The starting design is a 78-residue helical minibinder that rests against several strands and nearby loops of its target, a DUF5675 domain-containing protein from Bacteroidota.

Target sequence: MEIVLKRMYFPEGTNGALSFEGKEICKTIELPWRNNQARISCVPEGKYKIRKRFSAKFKWHIEIMNVKNRKFILFHPANHAQKELNGCIAPVTQITGEGRGNESRKAFEELKKLVFPYLESGFKIELIIKSENSVPNL

Starting binder: SLSPRVRAALEALAPTLPPKKQAILKAMMKDPALKEDIRAYLNGEYDAMKNAHSPEEIEVLKEQSQYLKDQGVDVNEQ

Several binder side chains gather around the target's F72, while others reach its F54 and W60. Acidic binder residues form salt bridges with the target's R39, R51 and R53. All structures and binding changes here are computed predictions, not laboratory observations. Each trial alters the baseline, the best design so far.

Problem: Binder E45, in a loop, lies against target K71. What does E45T do?

Solution: Predicted affinity falls sharply. Threonine only grazes target F72, and probably lacks the reach and negative charge that suit the lysine.

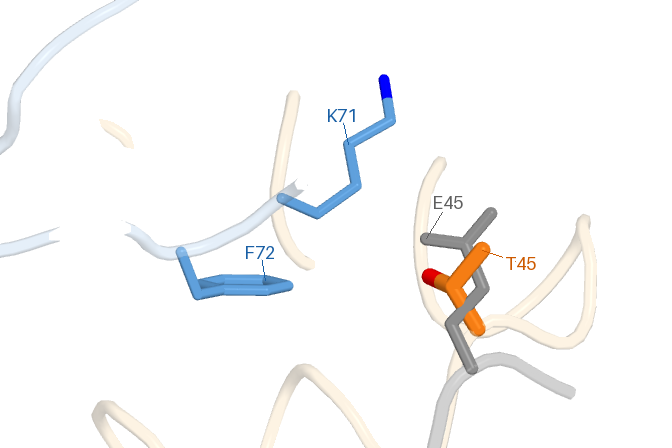
E45T near target K71 and F72, with the old side chain gray, the new one orange and target residues blue. In every panel, a dashed line is a polar contact in that particular model; the text counts only contacts that most of the models share.

Problem: In helix 3, binder D37 forms a salt bridge with target R53 and touches F72. How does D37W fare?

Solution: It ranks far worse. The variant cannot be placed reliably, but lost charge pairing and added bulk are plausible causes.

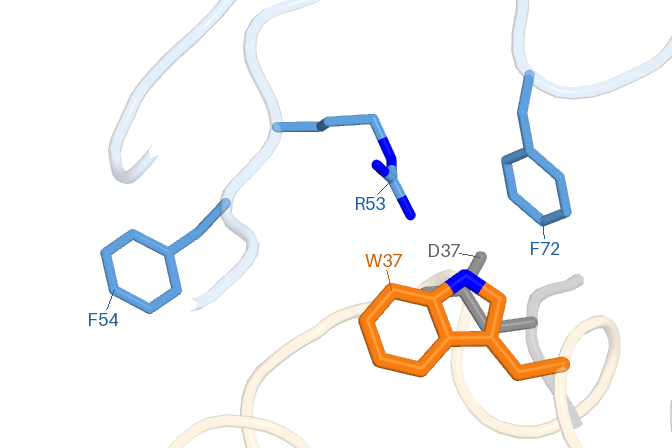
D37W beside target R53, F54 and F72.

Problem: Binder M49, in helix 4, leans on target F72. What about M49L?

Solution: The ranking hardly moves, so methionine stays. Leucine meets the same ring, suggesting that either hydrophobic side chain serves. Binder D31 also gains a salt bridge to target R53, without evident benefit.

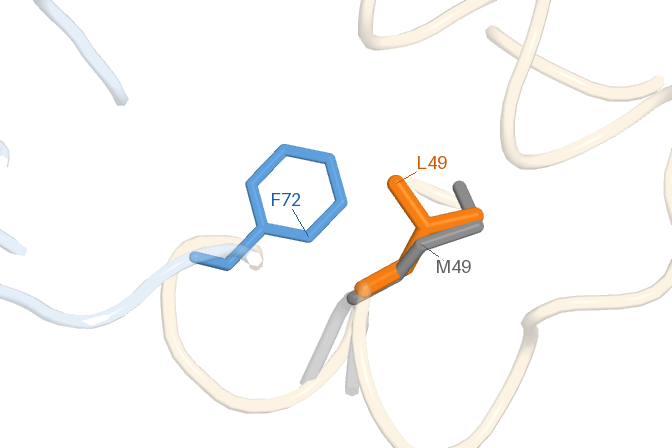
M49L next to target F72.

Problem: Binder A40 meets target F72 from helix 3. What follows from A40T?

Solution: The calculation strongly disfavors it and gives no dependable structure. A branched side chain may be too large for the space beside the ring.

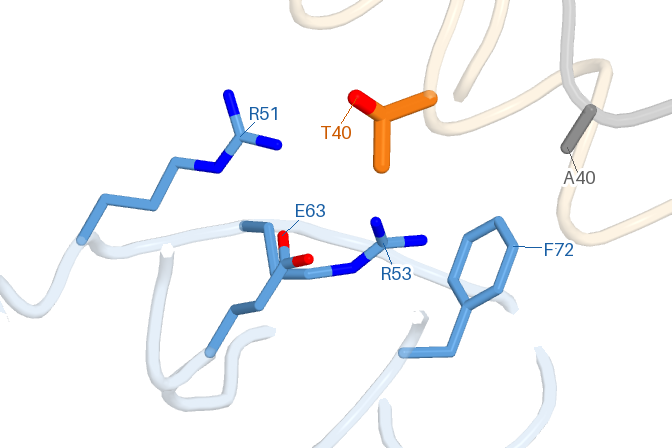
A40T overlaid on the baseline pose, with target R51, R53, E63 and F72.

Problem: Returning to binder M49 on target F72, how does M49E compare?

Solution: Predicted affinity is much lower, and the pose is uncertain. Since leucine is tolerated, the likely cost is burying a charge against an aromatic ring.

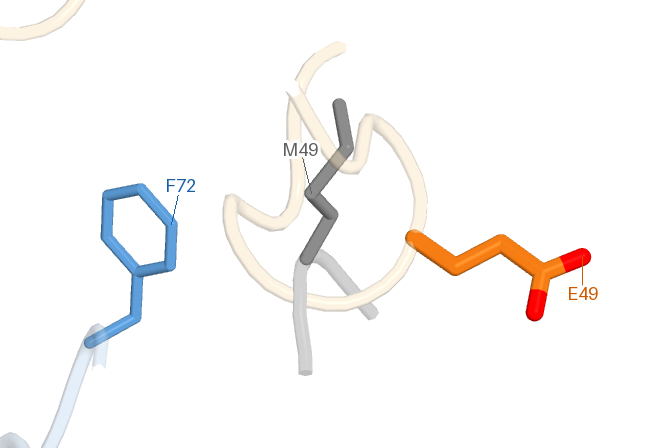
M49E with target F72.

Problem: What if binder E45, the neighbor of target K71, takes the mutation E45V?

Solution: This ranks far worse, with no trustworthy pose. Valine and threonine are both short, branched and uncharged, so they may share a drawback.

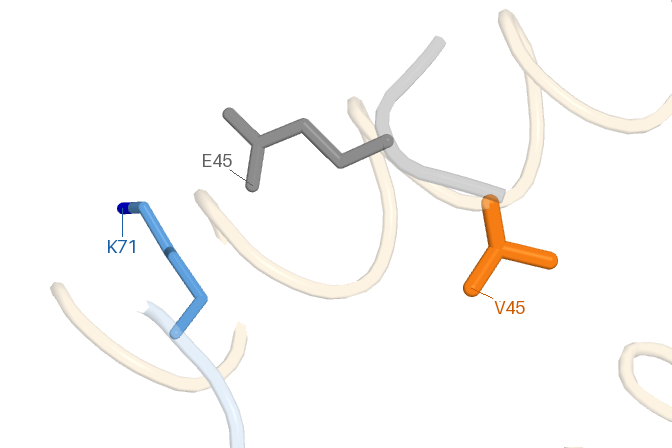
E45V overlaid on the baseline pose near target K71.

Problem: Binder K50, in helix 4, hydrogen-bonds through its backbone to target K57. Does K50R matter?

Solution: Predicted affinity is essentially unchanged, and lysine stays. The bond persists, as expected for one made by the main chain.

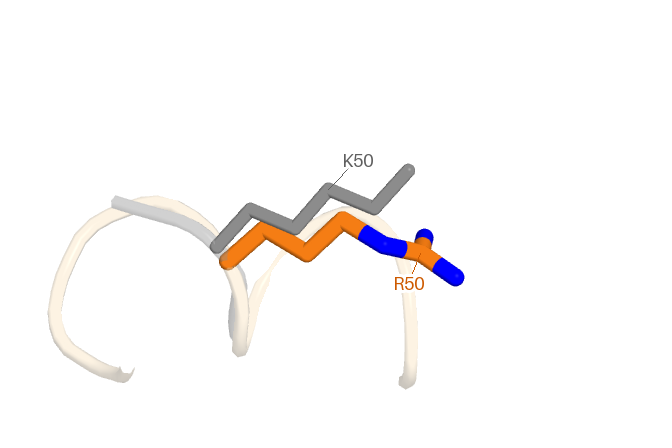
K50R, with no target residue close enough to draw.

Problem: Binder D47, also in helix 4, forms a salt bridge with target R39. What does D47Q bring?

Solution: It is far inferior by the score. Removing the charge may contribute, but without a reliable pose the cause stays open.

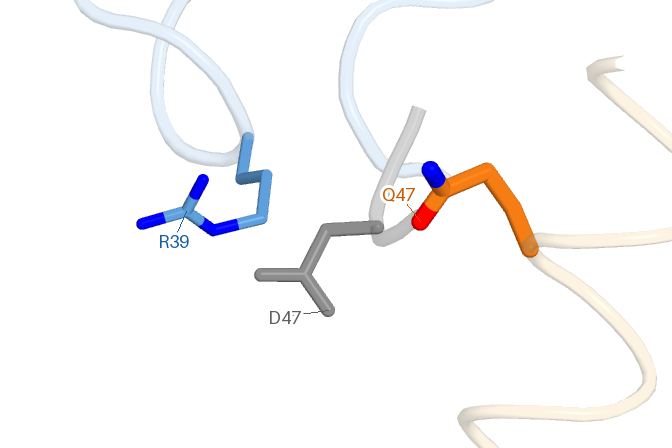
D47Q overlaid on the baseline pose near target R39.

Problem: Binder loop residue D31 touches target F54 and hydrogen-bonds to its backbone. How does D31S fare?

Solution: Predicted affinity rises, and D31S enters the baseline. Serine keeps both contacts, and binder K30 now reaches target W60. A small neutral group may suit this aromatic patch better than a charge. The gain comes despite binder D47 losing its salt bridge, and binder D37 and N51 losing their packing against target F72 and C88, respectively.

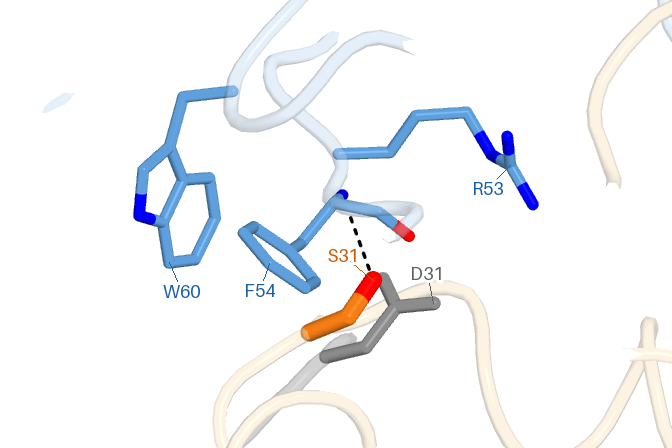
D31S among target R53, F54 and W60.

Problem: Binder A52, in helix 4, nestles against target F72 and L74, its backbone bonded to S55. What happens with A52T?

Solution: It ranks far worse. Threonine adds hydrogen bonds to target S55 and H61, but binder S31 stops packing against target F54, and binder E45 loses a salt bridge to target K71. The extra bulk may shift the whole binder.

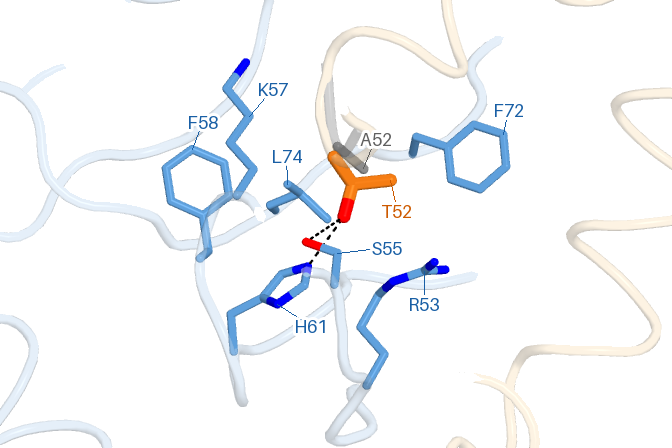
A52T with target neighbors including S55, H61, F72 and L74.

Problem: Binder A23, in helix 2, has no consistent contact with the target. What does A23K change?

Solution: The calculation rates the two about equally, so alanine stays. Lysine finds no lasting partner either.

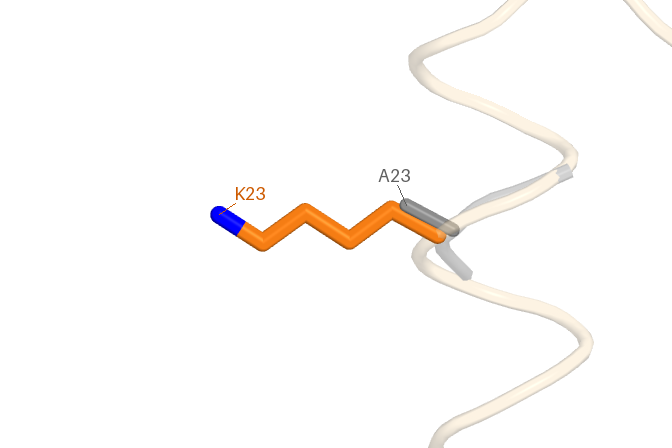
A23K, with no target residue within drawing range.

Problem: In helix 4, binder N51 touches target F72 and hydrogen-bonds to its backbone. How does N51I compare?

Solution: It is favored by the calculation and joins D31S in the baseline. Isoleucine gives up the hydrogen bond but rests against target R39, F72 and N86. Binder A48 also meets that ring, while binder E45 leaves target K71. Broader nonpolar packing apparently outweighs the losses.

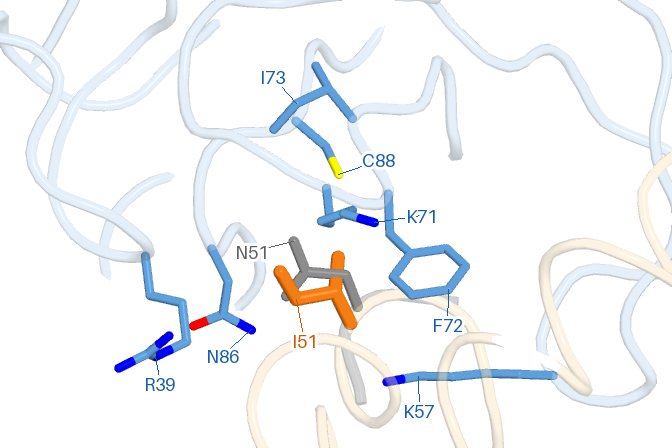
N51I with target neighbors including R39, F72 and N86.

Problem: Binder A27 touches target F54 from helix 2. What comes of A27W?

Solution: It ranks about the same and is not kept. Tryptophan reaches both F54 and W60 on the target, yet the added contact brings no clear advantage.

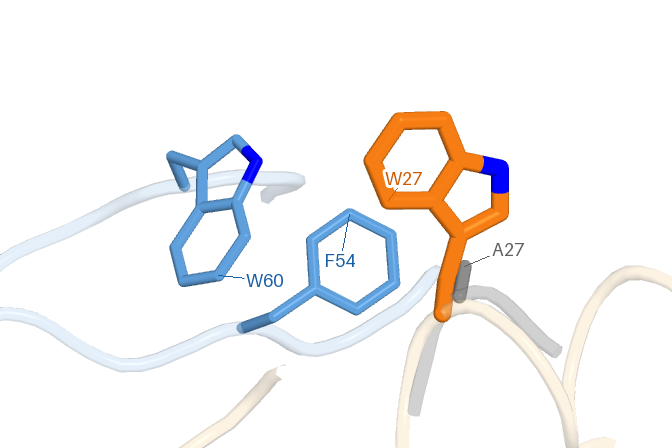
A27W beside target F54 and W60.

Problem: Binder A52 still sits against target F72, its backbone bonded to S55. What about A52Q?

Solution: Predicted affinity falls steeply. Glutamine contacts target F58, F72 and L74 and bonds to the F72 backbone, but the S55 bond disappears and binder I51 comes off the ring. As with threonine, crowding seems likely.

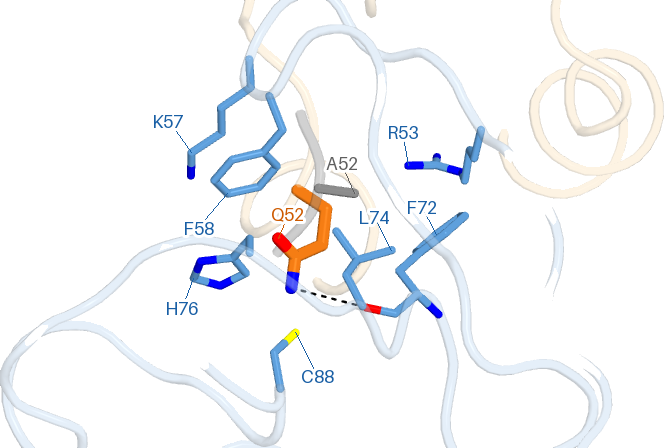
A52Q with target neighbors including F58, F72 and L74.

Problem: Binder S31 touches target F54 and bonds to its backbone. With binder I51 now present, what does the reversal S31D do?

Solution: It is strongly disfavored by the calculation. Aspartate keeps those contacts and adds one with target R53, so contacts alone do not explain the result. Stripping water from a carboxylate may be the cost.

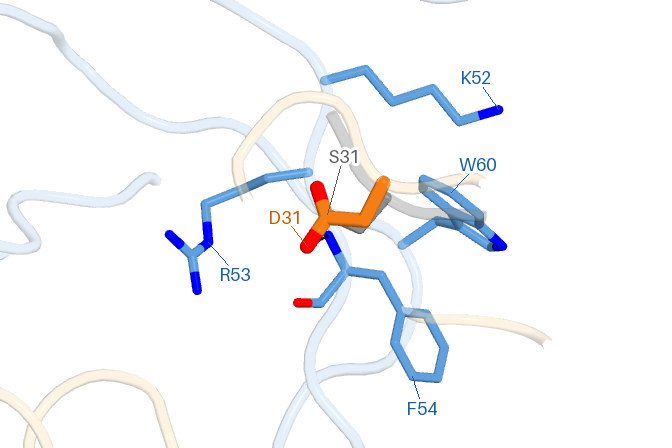
S31D among target K52, R53, F54 and W60.

Problem: Binder E57, in helix 5, lies against target S55 and A56 and hydrogen-bonds to the backbone of A56 and K57. How does E57N fare?

Solution: Predicted affinity holds about level, and glutamate stays. Asparagine retains only the A56 contacts, while binder S31 gains target W60, perhaps in compensation.

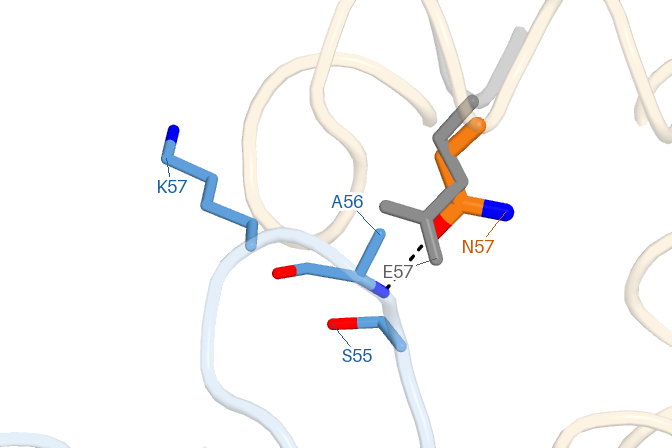
E57N near target S55, A56 and K57.

Problem: Binder D37 still pairs with target R53. What is the effect of D37M?

Solution: The variant is far inferior by the score. Methionine touches the arginine but cannot form a salt bridge. Together with the tryptophan trial, this points to a need for negative charge.

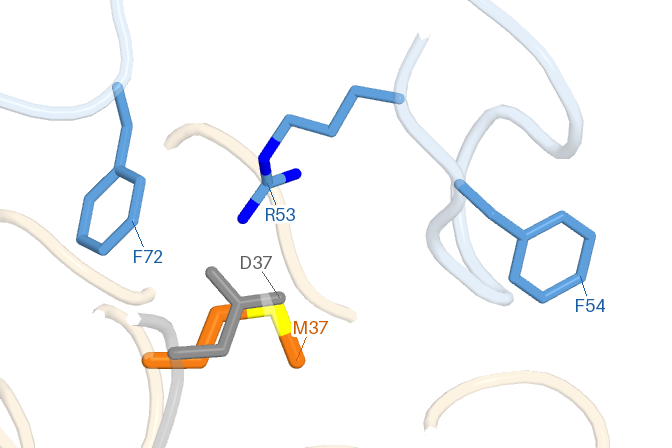
D37M beside target R53, F54 and F72.

Problem: Binder K50 has its backbone bond to target K57. What does K50A do?

Solution: The ranking is much the same, so the baseline stands. The bond survives, as with arginine, suggesting that the side chain contributes little.

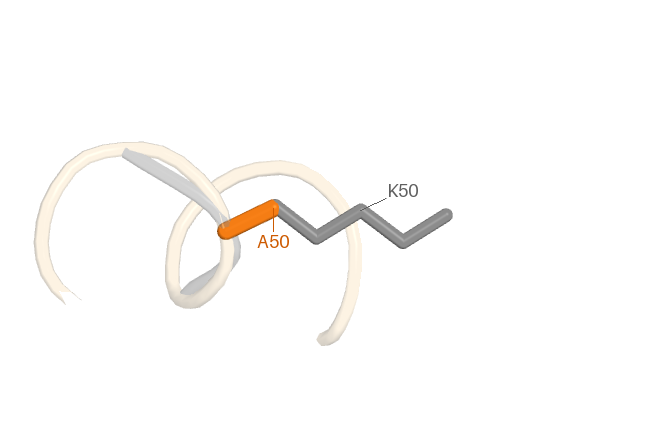
K50A, with no target residue near enough to show.

Problem: Binder E57 still engages the target's S55, A56 and K57. How does E57D compare?

Solution: Predicted affinity is higher, and the mutation is kept. Aspartate preserves the packing and backbone bonds, while binder S31, E45 and A52 gain contact with target W60, K71 and L74, respectively. A shorter side chain may draw the binder closer, provided it holds the bonds that asparagine only partly keeps.

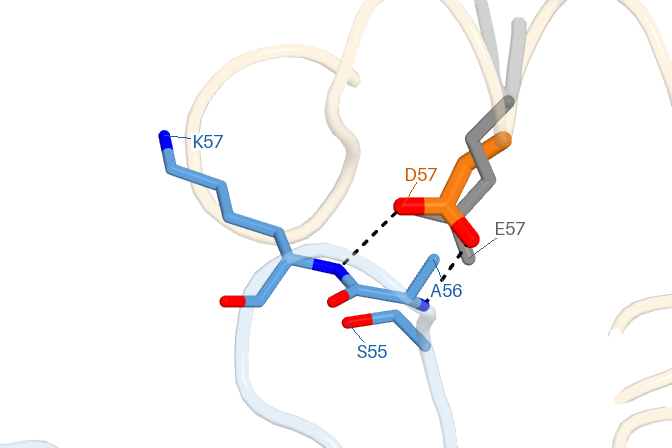
E57D near target S55, A56 and K57.

The best design is D31S+N51I+E57D, which ranks far better than the start.

Final binder: SLSPRVRAALEALAPTLPPKKQAILKAMMKSPALKEDIRAYLNGEYDAMKIAHSPEDIEVLKEQSQYLKDQGVDVNEQ

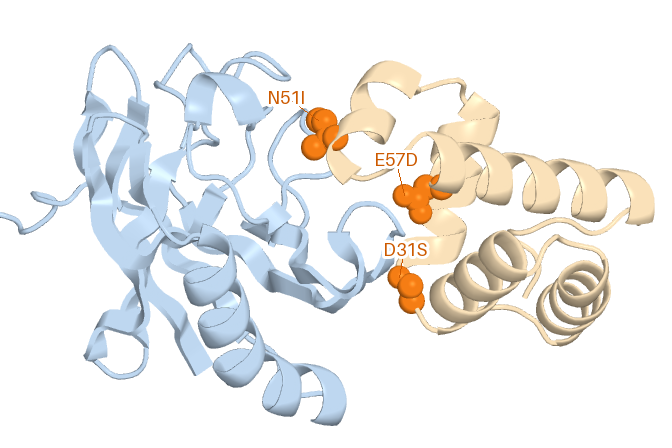
The final complex, with the target pale blue, the binder pale orange and the D31S+N51I+E57D side chains as orange spheres.

The predictions favor a binder that surrounds target F72 with closely fitting nonpolar side chains: isoleucine at binder position 51, methionine or leucine at 49, and alanine at 40 and 52. Larger residues at those alanines, or glutamate at 49, are strongly disfavored.

Around that center, they favor binder D37 facing target R53 and binder E45 facing target K71. Aspartate is also preferred to glutamine at binder position 47, although its salt bridge is absent from the final model. The target's backbone is best met by short polar side chains, with neutral serine at binder position 31 and aspartate at 57. Binder positions 23, 27 and 50 tolerate the mutations tried. What to avoid, by these predictions, is adding contacts at the price of crowding the center, removing the charge opposite target R53, or placing a carboxylate against target F54.